# Side-chain requirements for a minibinder against a MarR-family regulator

The site considered here, on a MarR-family DNA-binding transcriptional regulator from Flavobacteriaceae, mixes nonpolar side chains with charged and polar ones. A binder has to cover the former without stranding the latter away from water or a bonding partner.

Target sequence: MDAEENLIPWIGRTGKMLGAVIKSILKSNAINLTREQFIILKILEKNNGLPQNDLAFITESDKTSLSRLISNMEKKQLISRKSIKGDKRVKNVYITPNGIKVYQNTLPIIVAAMKKFQQGISEKEIELTINIIKKIQNNISKEHSIKL

Starting minibinder, 93 residues: MSYSSKKKAAELLRFLKRERDKYSPRGKKIVDLLIEAIEKALKDDRKGRKKAFKKAEEELEKYKESKENEKEAREVARFVQIFAILISLDNFD

All structures and effects described here come from computation, not experiment. Each trial makes substitutions in the best binder so far, called the parent, and is compared with it.

## Binder helices 1 and 4

Trial 1 combines S2->A, L12->R and L89->K. Binder S2 and L12 graze target Q137 and F57, respectively, while L89, in helix 4, rests on target I43. The prediction is greatly impaired binding. The variant cannot be placed reliably on the target. A charge facing target I43 may be costly, but the three effects cannot be separated.

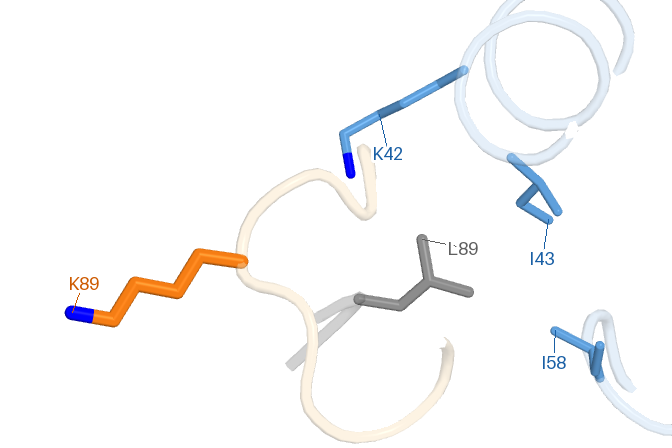
L89->K, overlaid on the parent's pose near target K42, I43 and I58, with the old side chain gray, the new one orange and target residues blue. These views use one predicted model apiece and draw its polar contacts as dashes; the text counts only contacts that most of the models share.

Trial 2 evaluates K8->H in helix 1, where the lysine lies against target F57 and E60. The result is a looser predicted binder than the parent. Histidine keeps both contacts and hydrogen-bonds to target E60, but being shorter and mostly neutral, it probably complements the carboxylate less well.

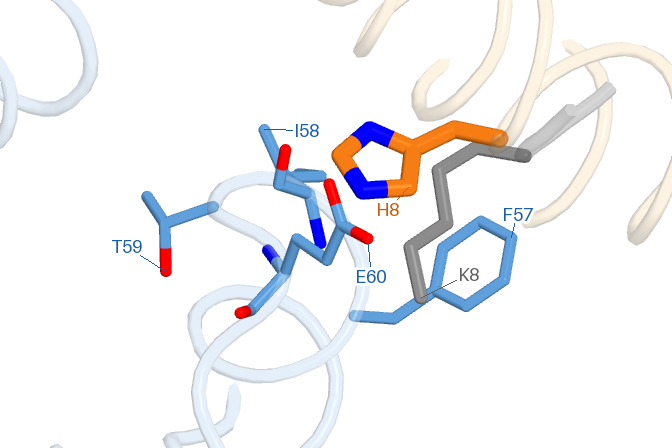
K8->H beside target F57, I58, T59 and E60.

Trial 3 makes Q81->Y in helix 4, at a glutamine that meets target L50. This renders the modelled binder far less sticky. Tyrosine finds no lasting contact, suggesting that its rigid ring fits poorly where the flexible amide sat.

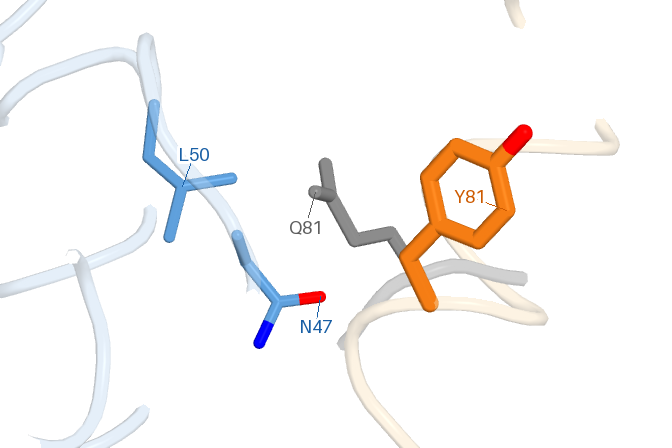
Q81->Y near target N47 and L50.

Trial 4, K8->R, replaces the same lysine next to target F57 and E60. It amounts to a predicted upgrade and is carried forward. Arginine retains both neighbors and forms a salt bridge with target E60, plausibly because its long, broad cationic group reaches the acid while the side chain stays against the aromatic ring.

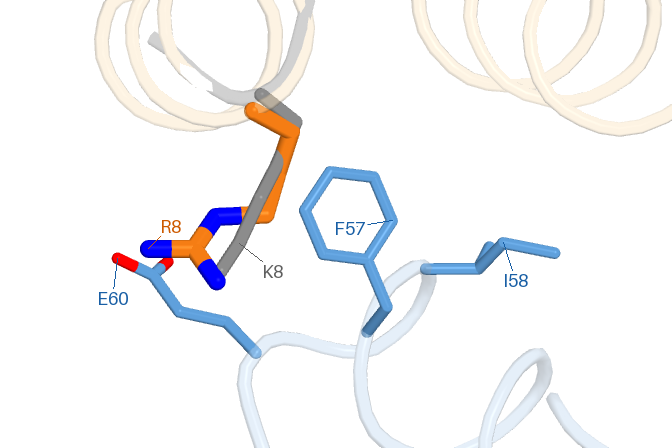
K8->R beside target F57, I58 and E60.

## The binder's loops and helical contacts

Trial 5 combines I30->V in helix 2, I87->V in helix 4 and F92->Y in the C-terminal loop. None of these residues holds a steady target contact in the parent. The model indicates greatly improved binding, and all three substitutions enter the new parent. Y92 settles against target F38, I110 and M114, and binder L89 and N91 gain backbone hydrogen bonds to target K42. The valines remain out of contact. Tyrosine may anchor the loop by offering a ring to this nonpolar patch, although the valines could contribute through internal packing.

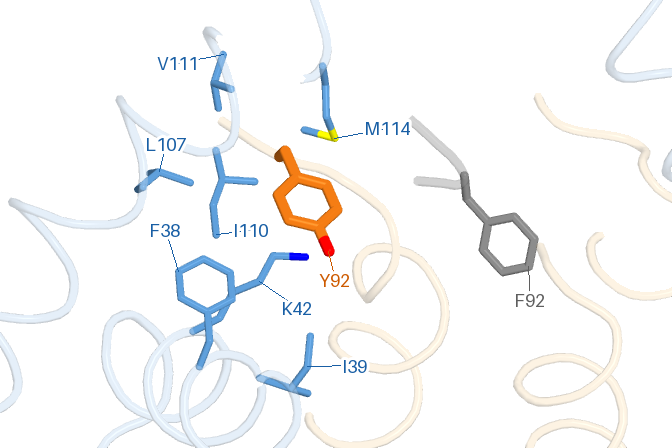
F92->Y, with the earlier binder overlaid on the new pose, near target F38, K42, I110 and M114.

Trial 6 evaluates Y3->S, R8->K and I82->V. In helix 1, Y3 touches target S141 and R8 meets target F57 and E60; in helix 4, I82 sits against target D54, F57 and I58. The variant is expected to bind far more loosely. S3 hydrogen-bonds to target S141 and the Q137 backbone, and K8 and V82 keep the old partners. However, both backbone bonds to target K42 disappear, and binder Y92 leaves target F38. The new polar bonds apparently cannot make up for these losses.

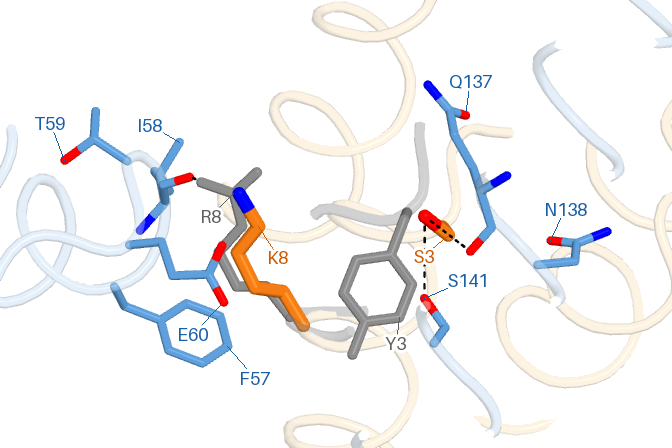
R8->K and Y3->S with target F57, E60, Q137 and S141.

Trial 7 makes K67->G at a loop residue with no stable target partner. It leaves the modelled binder about as sticky as before, and the parent stands. Glycine is also out of contact, and a new contact between binder Y3 and target I146 brings no evident benefit.

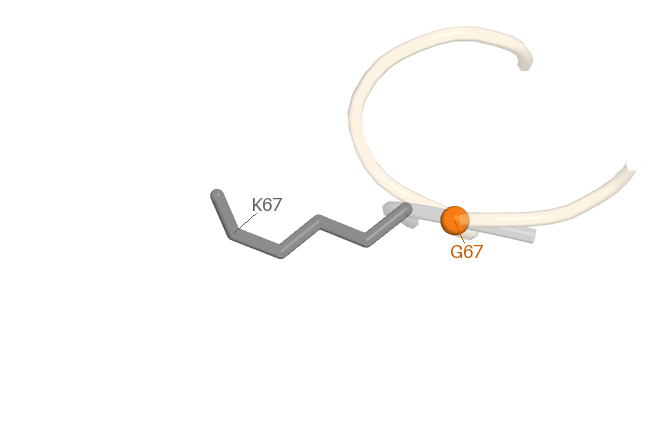
K67->G, with no target residue near enough to show.

Trial 8 joins S2->Y and D44->L, at loop residues that brush target Q137 and K134, respectively, with I85->L in helix 4. Binder I85 nestles among target I43, N47, L50 and I58. The set is a large predicted downgrade. Y2 and L44 make no steady contact, and L85 keeps the same neighbors, but the binder shifts. Its R8 gains a hydrogen bond to the target F57 backbone and its Q81 packs against target N47, while the bonds to target K42 and from binder S4 to target E60 break. Leucine's different branching may reseat the helix, though the loop substitutions could also be responsible.

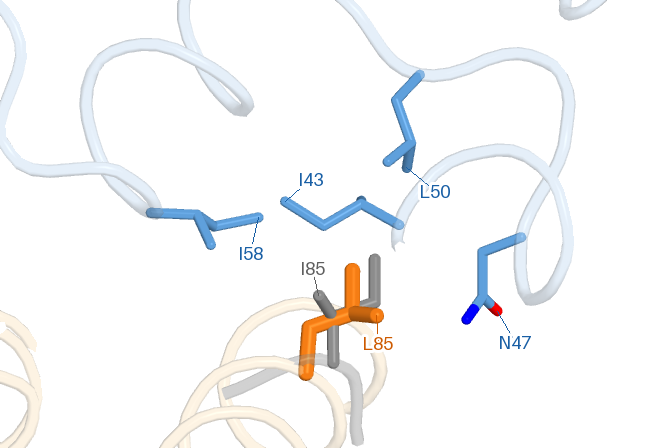
I85->L among target I43, N47, L50 and I58.

## The periphery of the interface

Trial 9 introduces E57->K in helix 3, where the glutamate has no persistent target contact. Computed binding is essentially unaltered, and the parent is retained. Lysine is equally unengaged, so the charge reversal is probably too distant to matter.

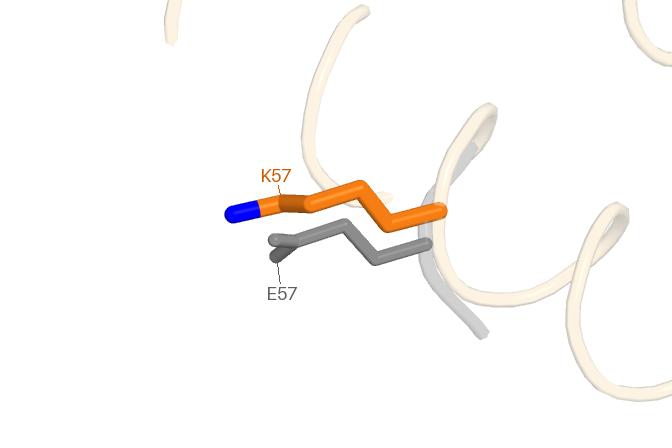
E57->K, with no target residue in close range.

Trial 10 evaluates F15->I in helix 1, at a ring that does not steadily engage the target. The variant is predicted to bind about as tightly as the parent and is not adopted. Isoleucine also makes no contact, suggesting that binding does not depend on a ring here.

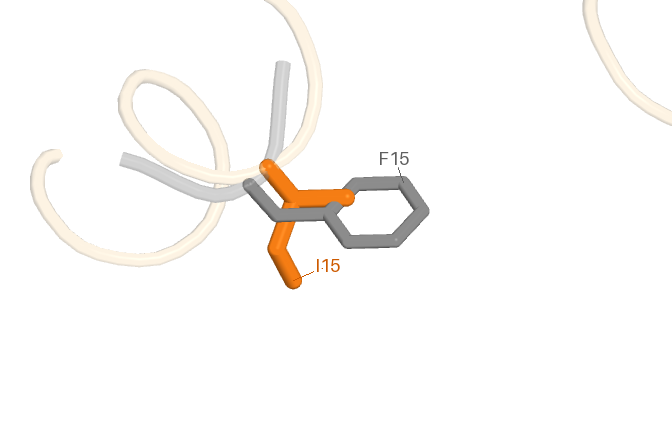
F15->I, with no target residue close enough to draw.

## Around target F57 and along binder helix 1

Trial 11 makes L86->M in helix 4, where leucine presses on target I58. This renders the modelled binder far less sticky. Methionine lies against target F57 instead, whose backbone gains a hydrogen bond from binder R8. The bonds to target K42 are lost, as is the contact of binder Y92 with target F38. Branched leucine likely seats helix 4 in a way that also positions the following loop.

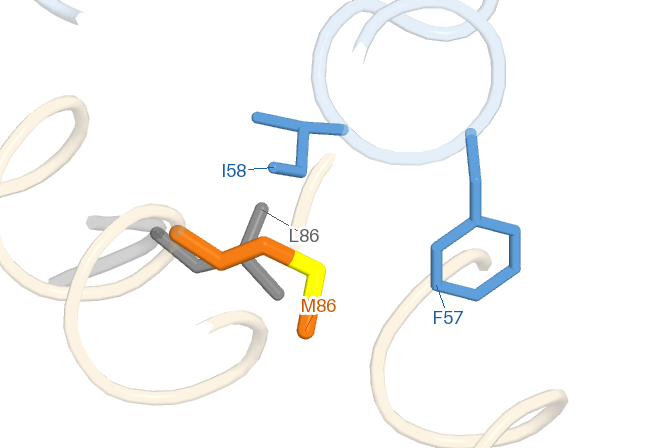
L86->M beside target F57 and I58.

Trial 12, E11->I, replaces a helix 1 glutamate lying against target F57. It is a predicted downgrade. Isoleucine touches the same ring, so the contacts do not explain the difference.

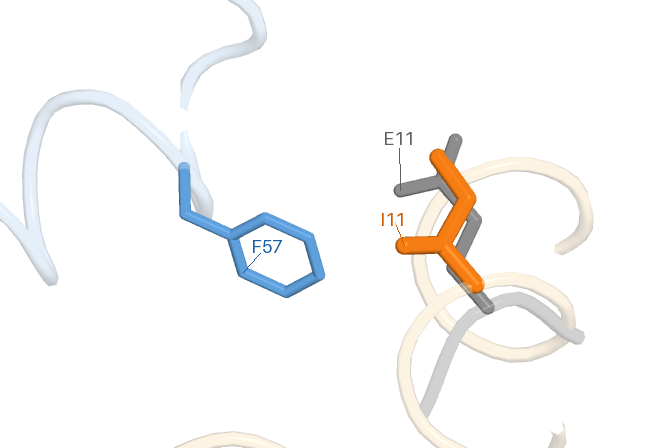
E11->I beside target F57.

Trial 13 combines R8->N, L89->Q and D93->E. Binder R8 meets target F57 and E60, L89 covers target I43 and bonds through its backbone to target K42, and terminal D93 skims target L107. The calculation gives greatly impaired binding. N8 keeps its neighbors, but Q89 only grazes target I43 and I58, and E93 has no steady partner. Binder L42 gains contact with target L148, while the bonds to target K42, the contact of binder Y92 with target F38 and a salt bridge from binder K7 to target E60 vanish. Losing either the charge at position 8 or the nonpolar side chain at 89 could contribute.

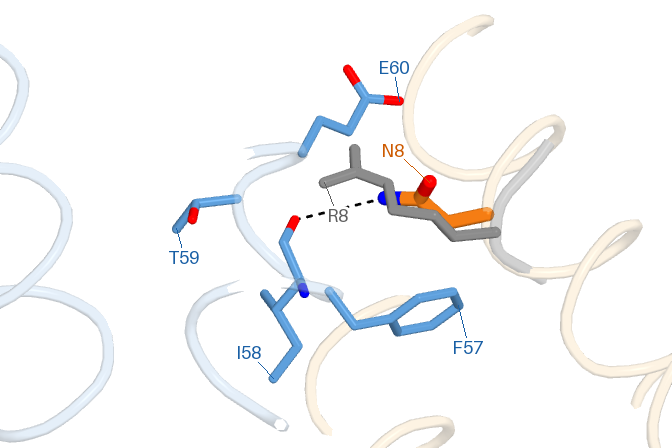
R8->N near target F57, I58, T59 and E60.

Trial 14 evaluates E11->L, L12->F and I82->V. All three original residues touch target F57, L12 only marginally, and I82 also meets target D54 and I58. The result is a far looser predicted binder. L11 loses contact, F12 remains marginal and V82 keeps its partners. The bonds to target K42 break, and binder Y92 leaves target M114. Valine may underfill position 82, consistent with trial 6, but neither trial isolates it.

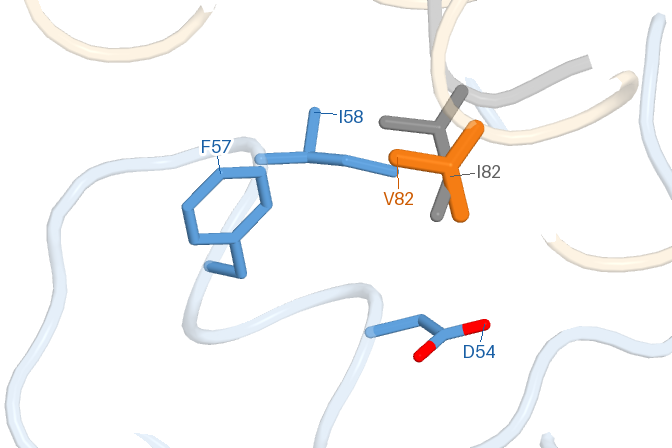
I82->V against target D54, F57 and I58.

Trial 15 makes K6->T in helix 1, where lysine lightly touches target N138. It renders the modelled binder less sticky. Threonine has no steady contact, the bonds to target K42 are lost, and binder Y92 leaves target F38. The local contacts do not explain these distant changes.

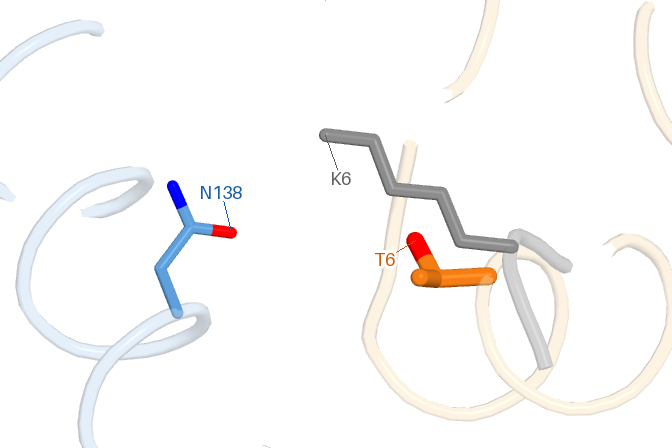
K6->T near target N138.

## The whole interface

The best design is that of trial 5, carrying K8->R, I30->V, I87->V and F92->Y. It is predicted to bind far better than the starting design, and its interface is modelled with confidence.

Final sequence: MSYSSKKRAAELLRFLKRERDKYSPRGKKVVDLLIEAIEKALKDDRKGRKKAFKKAEEELEKYKESKENEKEAREVARFVQIFAILVSLDNYD

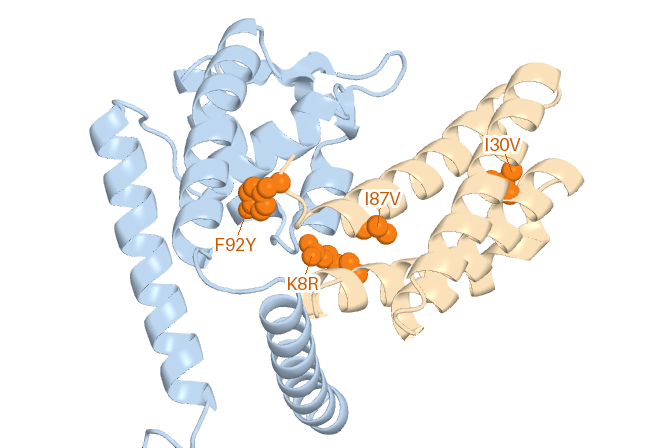
The final complex, with the target pale blue, the binder pale orange and side chains that differ from the start as orange spheres.

The predictions favor branched nonpolar side chains on binder helix 4, with I82, I85, L86 and L89 together covering target I43, L50, F57 and I58. Polar partners border this patch: binder R78 pairs with target D54, and binder Q81 hydrogen-bonds to target N47.

On helix 1, they favor arginine over lysine or histidine at position 8, and glutamate over isoleucine at 11. In the final model, binder K7 supplies the salt bridge to target E60 and binder S4 a hydrogen bond, while R8 packs alongside. At the C terminus, the favored arrangement puts binder Y92 against target F38, I110 and M114, with backbone bonds from binder L89 and N91 to target K42.

The predictions disfavor tyrosine at binder position 81, methionine at 86 and threonine at 6. Polar residues at 89, valine at 82 and leucine at 85 are also suspect, though tested only in combination. Even conservative substitutions deserve a check of the bonds to target K42, which many of the variants with weaker predicted binding lose.